Scientist: The target is a P-loop containing nucleoside triphosphate hydrolase protein from Cantharellus anzutake.

Target sequence: TKWMRRSNDRPNLHYCVHQMKYSKDSCNDLGFLIPLGLKESDPPPIPFLVYCESRGDAERSANFLRSRVCASLQQKVVWVHSGMSDGHKLKVVNLFKEGKLIGLTSTESLGLGHDLANVTRLVQFGPPDNLNTLTQRFGRAARNPDISAIVVLLVPKDYFEPTRRQREERALRSAESRKRK

Starting binder sequence: MKKLFYSLKLLEAMMEFVARYANIEAYGKEKTEEKEKLIKETREFAKKNFPPEKVKELNKLIDEAE

Modelled complex:
């Protein structure tokens, strides 16, 4: 319809949805956040926040992103989740707010919520159990109307309906199996 | 979540609602009219474009925002 086709009357928040091309555990769909082989001499990438739905996803995604940078930069890609002390979480959040991190992956929205108004790159890595959680997370990226932000939702392939081709192939294999009698 | 298959169209509708709702709140506006208009538009769009099970899921998103 028309309202779905307009760019938006909300110029500061841009969003997109992508079906993941790779397995979630590989984290390869996050590669767009950091150019492969980033060195200290390169311009820093735009700071980013990746929301994850499990502790494992937060750790795996941060480790994947670290693999894209030189050793001296790896400590600037950090994860935070509920298994960590409150003191550690606060330290990491402060480093992110001070612009000292390349990126942060996190399961926690509450520990990061009150001072993220300037985040311009936000990724939701897998849908949350409750999609209205996205309103709270996206609202933090949109709190300053003078700053443009991009929000990406990445959804694994198994959340989508099988294609007609996939259903037809399954039906054909079943029919072939029956014929061998 | 694995029980309900998504389509890109459904997810885009959900993201459109979430982004527009979040943007209304970000500007410090507690304008009931803008939120009500968005809610009404989204419910009407859902009924016209999706089967009942997906309309139900989009309505859950809207209900949680209220």
């Amino acid at each position: 319809t028309k309202w779905m086709r307009r760019s938006n009357d909300r110029p500061n928040l841009h969003y997109c949805v992508h079906q993941m091309k790779y397995s979630k555990d590989s984290c390869n769909d996050l590669g767009f956040l950091i150019p492969l082989g980033l060195k200290e001499s390169d311009p820093p990438p735009i700071p980013f926040l990746v929301y994850c739905e499990s502790r494992g996803d937060a750790e795996r995604s941060a480790n994947f992103l670290r693999s894209r940078v030189c050793a001296s930069l790896q400590q600037k890609v950090v994860w935070v989740h509920s298994g960590m002390s409150d003191g550690h979480k606060l330290k990491v959040v402060n480093l992110f707010k001070e612009g000292k991190l390349i990126g942060l992956t996190s399961t926690e929205s509450l520990g990061l919520g009150h001072d993220l108004a300037n985040v311009t790159r936000l990724v939701q890595f897998g849908p949350p159990d409750n999609l209205n959680t996205l309103t709270q997370r996206f609202g933090r990226a949109a709190r300053n109307p003078d700053i443009s932000a991009i929000v990406v939702l990445l959804v694994p392939k198994d959340y989508f309906e099988p294609t007609r081709r996939q259903r037809e192939e399954r039906a054909l294999r079943s029919a072939e199996s029956r014929k061998r009698k | 979540m694995k029980k309900l298959f998504y389509s890109l169209k459904l997810l885009e509708a959900m993201m459109e609602f979430v982004a527009r709702y979040a943007n209304i709140e970000a500007y410090g506006k507690e304008k009931t009219e803008e939120k009500e208009k968005l809610i009404k538009e989204t419910r009407e769009f859902a009924k016209k474009n999706f089967p009942p099970e997906k309309v139900k899921e989009l309505n859950k998103l809207i209900d949680e925002a209220e």

Colleague: Every structure and change in binding here is a computed prediction, not a measurement.

Scientist: Tyr21, in the binder's first helix, grazes the target's Thr135. Say whether phenylalanine in its place raises binding.

Colleague: It doesn't; predicted binding is about flat. The ring now packs on Thr135, but the binder's Ala26 loses the target's Ala142. The hydroxyl seems to matter little, and the starting design remains the incumbent.

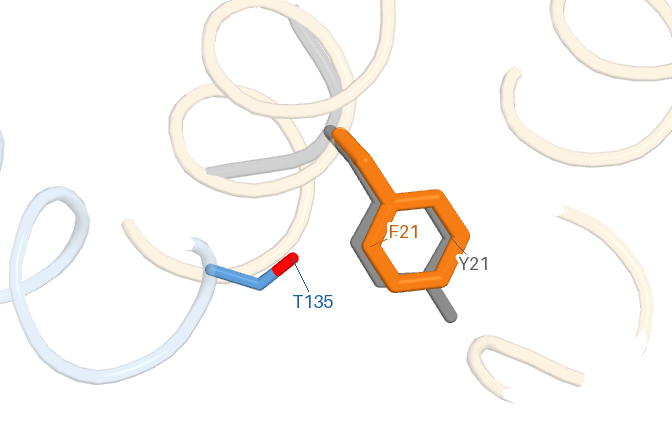
Phenylalanine in place of Tyr21 beside the target's Thr135, with the old side chain gray, the new one orange and target residues blue. These views use one predicted model apiece and draw its polar contacts as dashes; the text counts only contacts that most of the models share.

Scientist: Tyr6, in the binder's opening loop, packs on the target's Tyr159 and makes backbone hydrogen bonds with Tyr159 and Glu161. Estimate whether leucine there improves, impairs or maintains binding.

Colleague: Likely impairs, so Tyr6 stays. Leucine keeps all those contacts, which leaves the drop unexplained. Perhaps a flat ring supports this loop better.

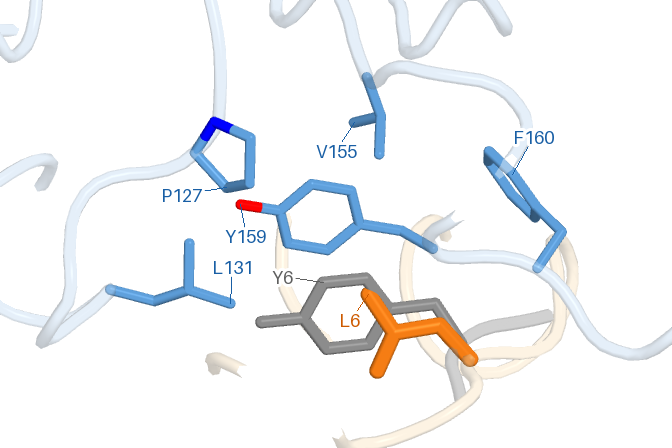
Leucine in place of Tyr6, with the target's Leu131, Tyr159 and Phe160.

Scientist: Next door, Phe5 packs on the target's Phe160, Glu161 and Pro162. How's binding affected by tyrosine in its place?

Colleague: Positively, in the prediction, and this becomes the incumbent. Tyrosine keeps the same partners. Elsewhere the binder's Tyr6 and Leu11 reach the target's Pro128, and Leu11 reaches Leu153, while a few first-helix contacts lapse. The gain may come from a subtle reseating of the binder.

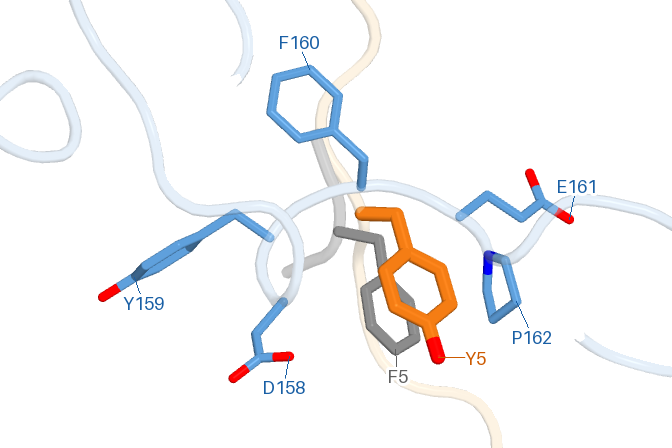
Tyrosine in place of Phe5, with the target's Phe160, Glu161 and Pro162.

Scientist: Now threonine in place of Val18 and phenylalanine in place of Leu61, in the first and third helices. Val18 packs on the target's Leu134, and Leu61 on its Leu131. Does the pair raise binding?

Colleague: It doesn't; computed binding is about level, and neither is kept. Both now touch Leu131 and Leu134, with threonine adding the target's Phe138 and phenylalanine its Asn130. Burying a polar hydroxyl might offset the extra packing, but the two effects can't be separated.

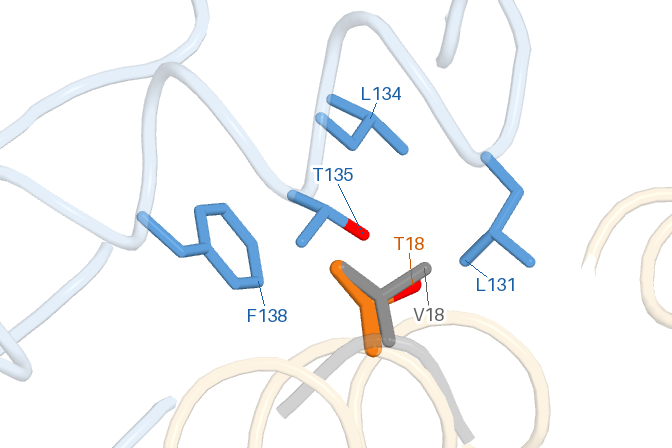
Threonine in place of Val18, with the target's Leu131, Leu134, Thr135 and Phe138.

Scientist: Phe45, in the second helix, rests on the target's Trp3. Estimate what tryptophan in its place does.

Colleague: It likely impairs binding severely, and is discarded. The new ring finds no steady target contact, the binder shifts, and the contacts from its Tyr6 and Leu11 to the target's Pro128 disappear. The extra bulk may disturb the binder's own helix packing.

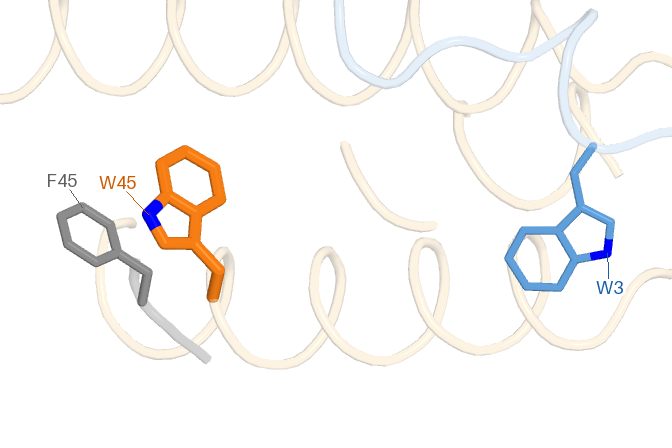
Tryptophan in place of Phe45, with the target's Trp3.

Scientist: In the first helix, Leu8 packs on the target's Val17 and Phe160, and Asn23 brushes its Asn12. How's binding affected by glutamate in place of Leu8 with glutamine in place of Asn23?

Colleague: Very negatively, by prediction, so both are dropped. Glutamine hydrogen-bonds to Asn12 and packs on the target's Leu13, but glutamate loses Val17 and hardly reaches Phe160. A short charged side chain plausibly suits that greasy patch poorly, though either substitution could be responsible.

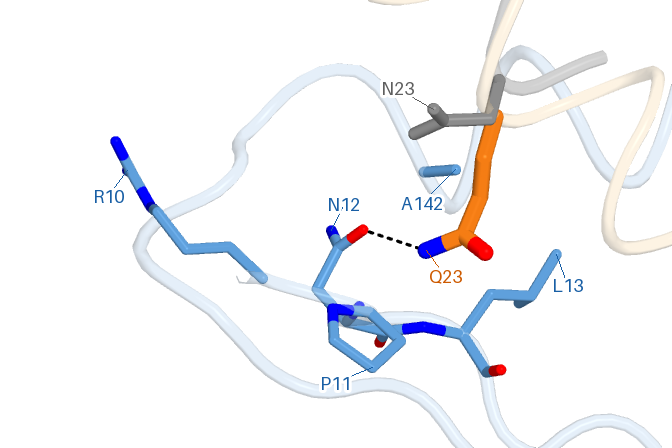
Glutamine in place of Asn23, with the target's Arg10, Asn12 and Leu13.

Scientist: In the same helix, Leu11 touches the target's Val17, Pro128, Leu153, Val155 and Phe160, while Met15 touches its Tyr15 and Leu153. Say whether tryptophan in place of Leu11 with valine in place of Met15 raises binding.

Colleague: It does, as modelled, and both enter the incumbent. The binder shifts. Tryptophan gives up Pro128 but adds the target's Pro127, Leu131 and Tyr159, and hydrogen-bonds to Tyr159's backbone. Valine keeps methionine's partners and adds Val17. The large ring seems to fill a hydrophobic pocket, though this round alone can't divide the credit.

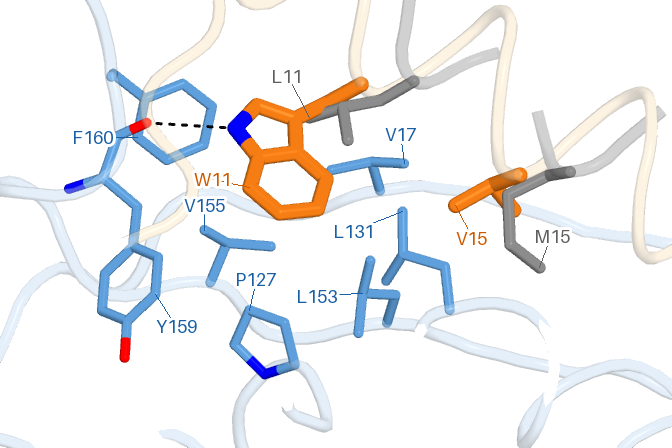
Tryptophan in place of Leu11 and valine in place of Met15, with the target's Val17, Leu131, Leu153, Tyr159 and Phe160.

Scientist: In this incumbent, Phe45 has no steady target contact. Would tryptophan in its place improve, impair or maintain binding here?

Colleague: Likely impair it, and badly; Phe45 stays. Tryptophan packs on the target's Trp3, as do the binder's Glu16 and Thr42, so lost contact isn't the explanation. Strain within the binder would fit both attempts.

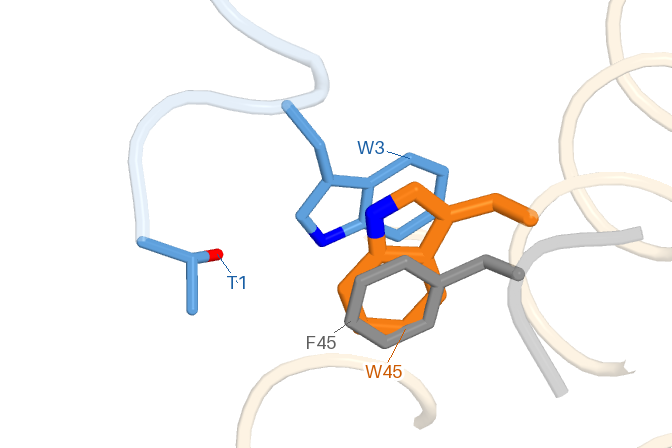
Tryptophan in place of Phe45, with the target's Thr1 and Trp3.

Scientist: Leu61 now packs on the target's Leu131 and Asn132. How's binding affected by phenylalanine there on its own?

Colleague: Negatively, the prediction says, so leucine remains. The ring reaches only the same two residues, and the binder's Tyr5 loses the target's Tyr159. Given the earlier neutral pairing, extra bulk here seems to offer no advantage.

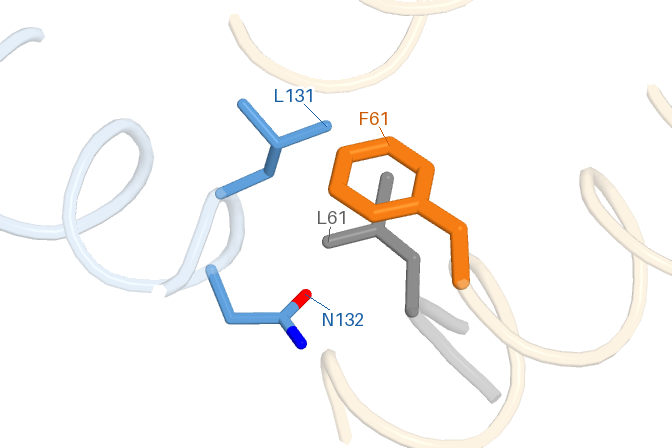
Phenylalanine in place of Leu61, with the target's Leu131 and Asn132.

Scientist: Ala22, in the first helix, sits against the target's Thr135 and Phe138. Say whether phenylalanine in its place raises binding.

Colleague: It doesn't; it lowers predicted binding sharply and is rejected. The ring keeps Thr135 but trades Phe138 for the target's Gly139. The helices probably lie too close here for a large side chain.

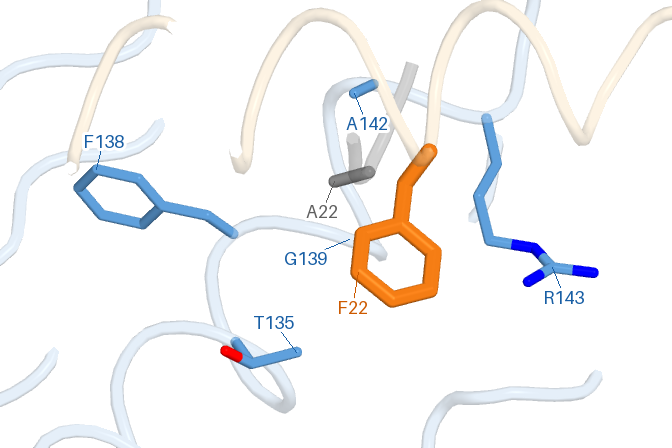
Phenylalanine in place of Ala22, with the target's Thr135, Phe138 and Gly139.

Scientist: Take isoleucine in place of that same Ala22, with tryptophan in place of Phe45, which still lacks a steady target partner. Your estimate?

Colleague: Likely a heavy loss, and neither survives. Isoleucine touches only the target's Gly139, and tryptophan makes no lasting contact. The binder shifts, pulling its Leu4 and Trp11 off the target's Leu131. Tryptophan at 45 was costly alone, so isoleucine's share is unclear.

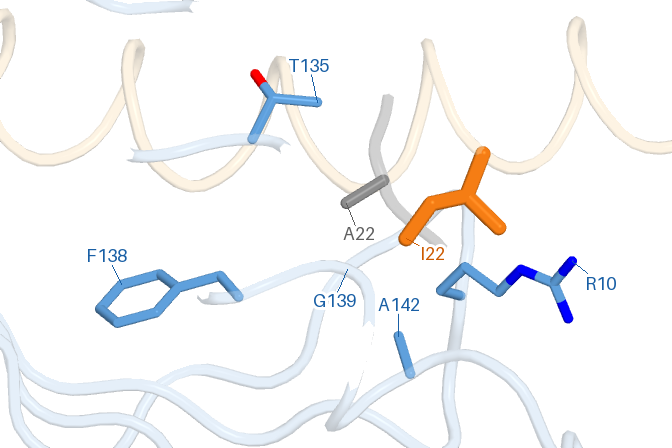
Isoleucine in place of Ala22, with the target's Thr135, Phe138 and Gly139.

Scientist: How's binding affected by isoleucine in place of Ala22 with methionine in place of Ala65? That third-helix alanine just skims the target's Asn132.

Colleague: Negatively, as computed, and the incumbent stands. Isoleucine keeps the target's Thr135 and Phe138 and adds Leu13 and Gly139, while methionine reaches Thr135. But the binder's Val18, Arg20 and Asn23 each lose a contact. Crowding at 22 would fit, though methionine may contribute.

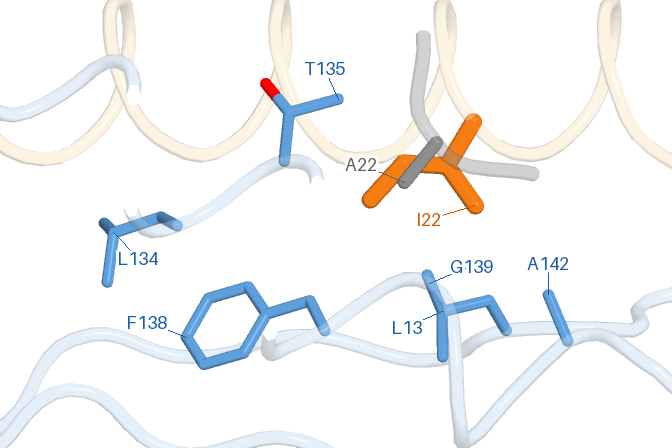
Isoleucine in place of Ala22, with the target's Leu13, Thr135, Phe138 and Gly139.

Scientist: Trp11 fills the pocket between the target's Val17, Leu131 and Phe160, and hydrogen-bonds to Tyr159's backbone. Does leucine in its place raise binding, with the binder's Val15 retained?

Colleague: It doesn't; modelled binding falls steeply, so tryptophan stays. Leucine reaches only the target's Val17, Val155 and Phe160, and its side chain can't donate that hydrogen bond. The binder's Leu4 and Tyr5 also lose Tyr159. This isolates Trp11, and suggests it drove the earlier gain.

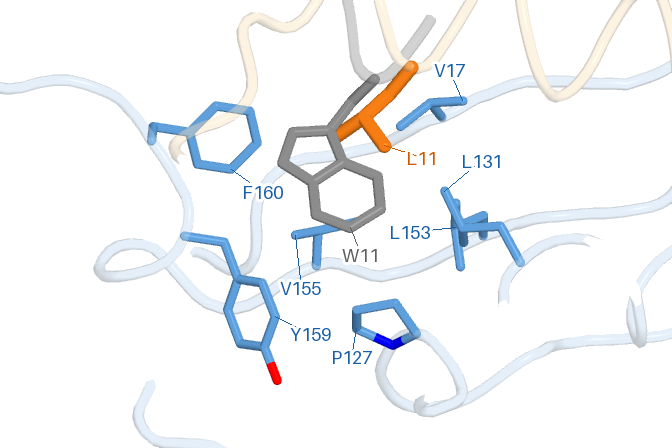
Leucine in place of Trp11, with the target's Val17, Leu131, Val155, Tyr159 and Phe160.

Scientist: Lys31, in the loop after the first helix, lies near the target's Arg10, positive beside positive. Estimate the effect of serine in its place.

Colleague: It likely maintains binding, and isn't adopted. Serine removes the like-charge pairing and scarcely meets Arg10. Water may already have been screening that repulsion.

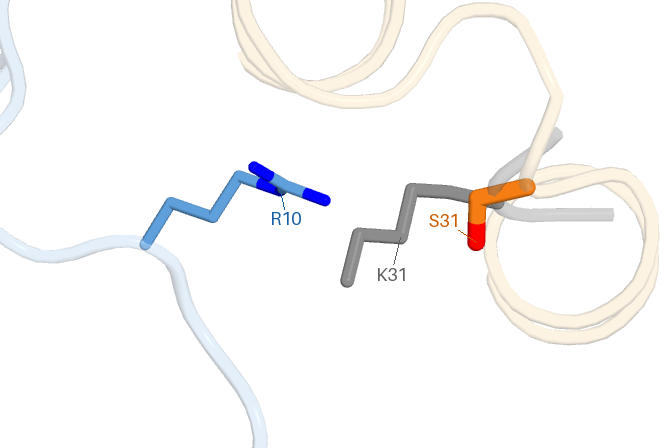
Serine in place of Lys31, with the target's Arg10.

Scientist: Leu4, in the opening loop, packs on the target's Leu131 and Tyr159, and Ala19, in the first helix, on its Tyr15. How's binding affected by methionine in place of Leu4 with threonine in place of Ala19?

Colleague: It isn't, really, in the prediction, so the incumbent holds. Both keep their partners, with methionine adding the target's Pro127 and threonine its Leu13. These sites appear to tolerate modest changes without rewarding them.

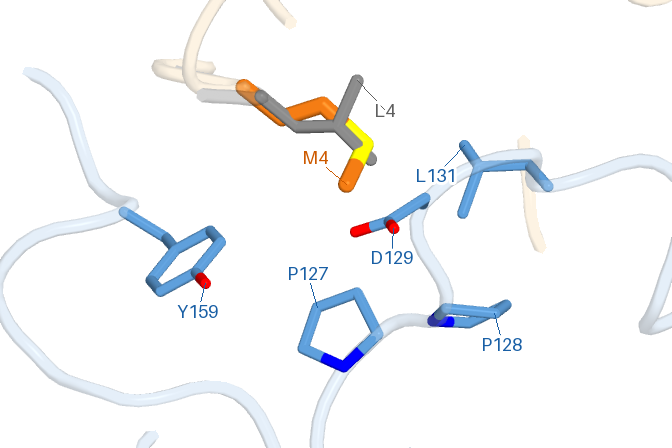
Methionine in place of Leu4, with the target's Pro127, Leu131 and Tyr159.

Scientist: Glu64, in the third helix, packs on and hydrogen-bonds to the target's Asn132. Say whether alanine in its place raises binding.

Colleague: It doesn't; expected binding is about the same, and Glu64 stays. Alanine nearly loses touch with Asn132, but the backbone of the binder's Leu61 now hydrogen-bonds to it, which may compensate.

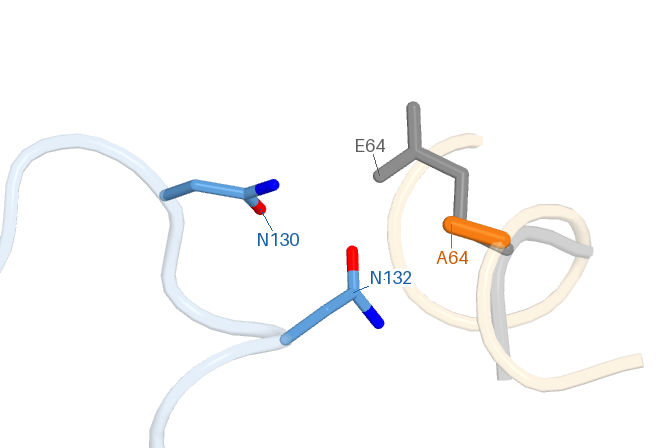
Alanine in place of Glu64, with the target's Asn130 and Asn132.

Scientist: Leu8 now packs on the target's Phe160, and the binder's Val15 on the target's Tyr15, Val17 and Leu153. Estimate the effect of lysine in place of Leu8 with methionine in place of Val15.

Colleague: Likely maintains binding; neither is carried forward. Lysine still packs on Phe160, presumably through its long hydrocarbon stem. Methionine adds the target's Cys16, Phe138 and Val151. Either both are tolerated or their effects cancel.

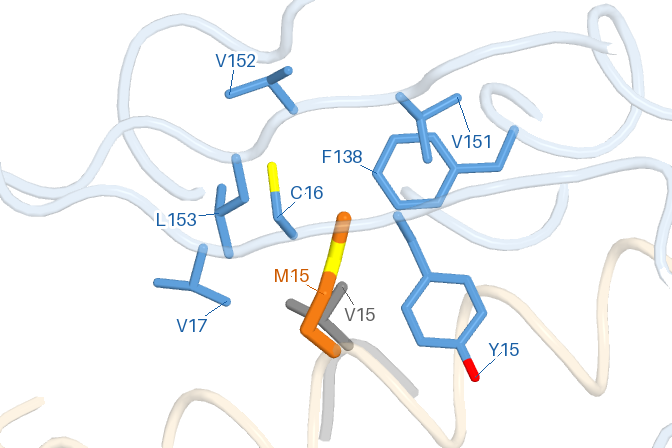
Methionine in place of Val15, with the target's Tyr15, Val17, Phe138 and Leu153.

Scientist: Ser7, just before the first helix, lightly touches the target's Phe160 and Glu161. How's binding affected by histidine in its place?

Colleague: Very negatively, by prediction, so serine stays. Histidine packs on and hydrogen-bonds to Glu161, yet the binder's Leu4 loses the target's Tyr159 and its Asn23 loses Arg10. Serine often caps the start of a helix, and losing that might outweigh the new bond.

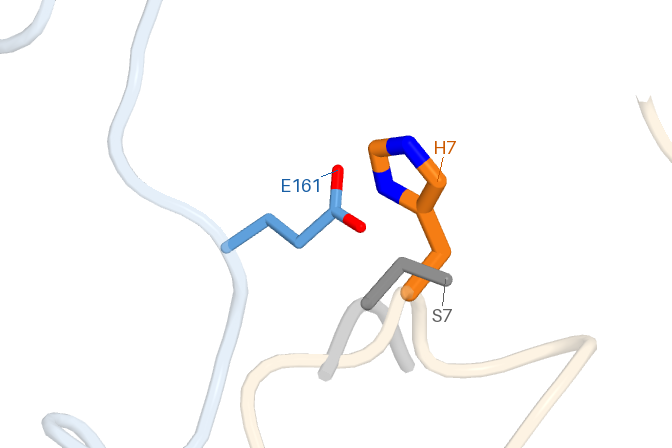
Histidine in place of Ser7, with the target's Glu161.

Scientist: Which design comes out best overall?

Colleague: The one with tyrosine in place of Phe5, tryptophan in place of Leu11 and valine in place of Met15. It is predicted to bind far better than the start, with a confidently modelled interface.

Final sequence: MKKLYYSLKLWEAMVEFVARYANIEAYGKEKTEEKEKLIKETREFAKKNFPPEKVKELNKLIDEAE

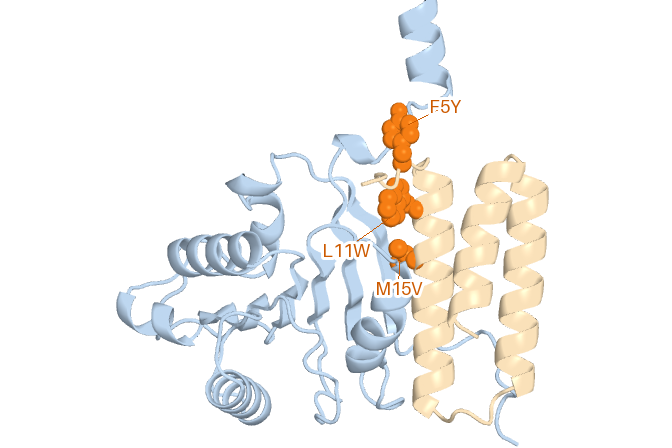
The final complex, with the target pale blue, the binder pale orange and side chains that differ from the start as orange spheres.

Scientist: So what does this target want from a binder?

Colleague: Above all, the predictions favor tryptophan at binder position 11, filling the hydrophobic pocket and hydrogen-bonding to the backbone of the target's Tyr159. They favor tyrosines at 5 and 6, in a loop whose backbone pairs with the target's Tyr159 and Glu161. Along the first helix, they favor valine or perhaps methionine at 15 against the target's strands, and a small alanine at 22 against its Thr135 and Phe138.

They also favor keeping the binder's Ser7, Phe45 and Leu61, while its Tyr21, Lys31 and Glu64 look more forgiving. Avoid shrinking position 11, enlarging 22, histidine at 7, tryptophan at 45, and glutamate at 8 paired with glutamine at 23. Added contacts alone are a poor guide, since several substitutions gain them while predicted binding falls.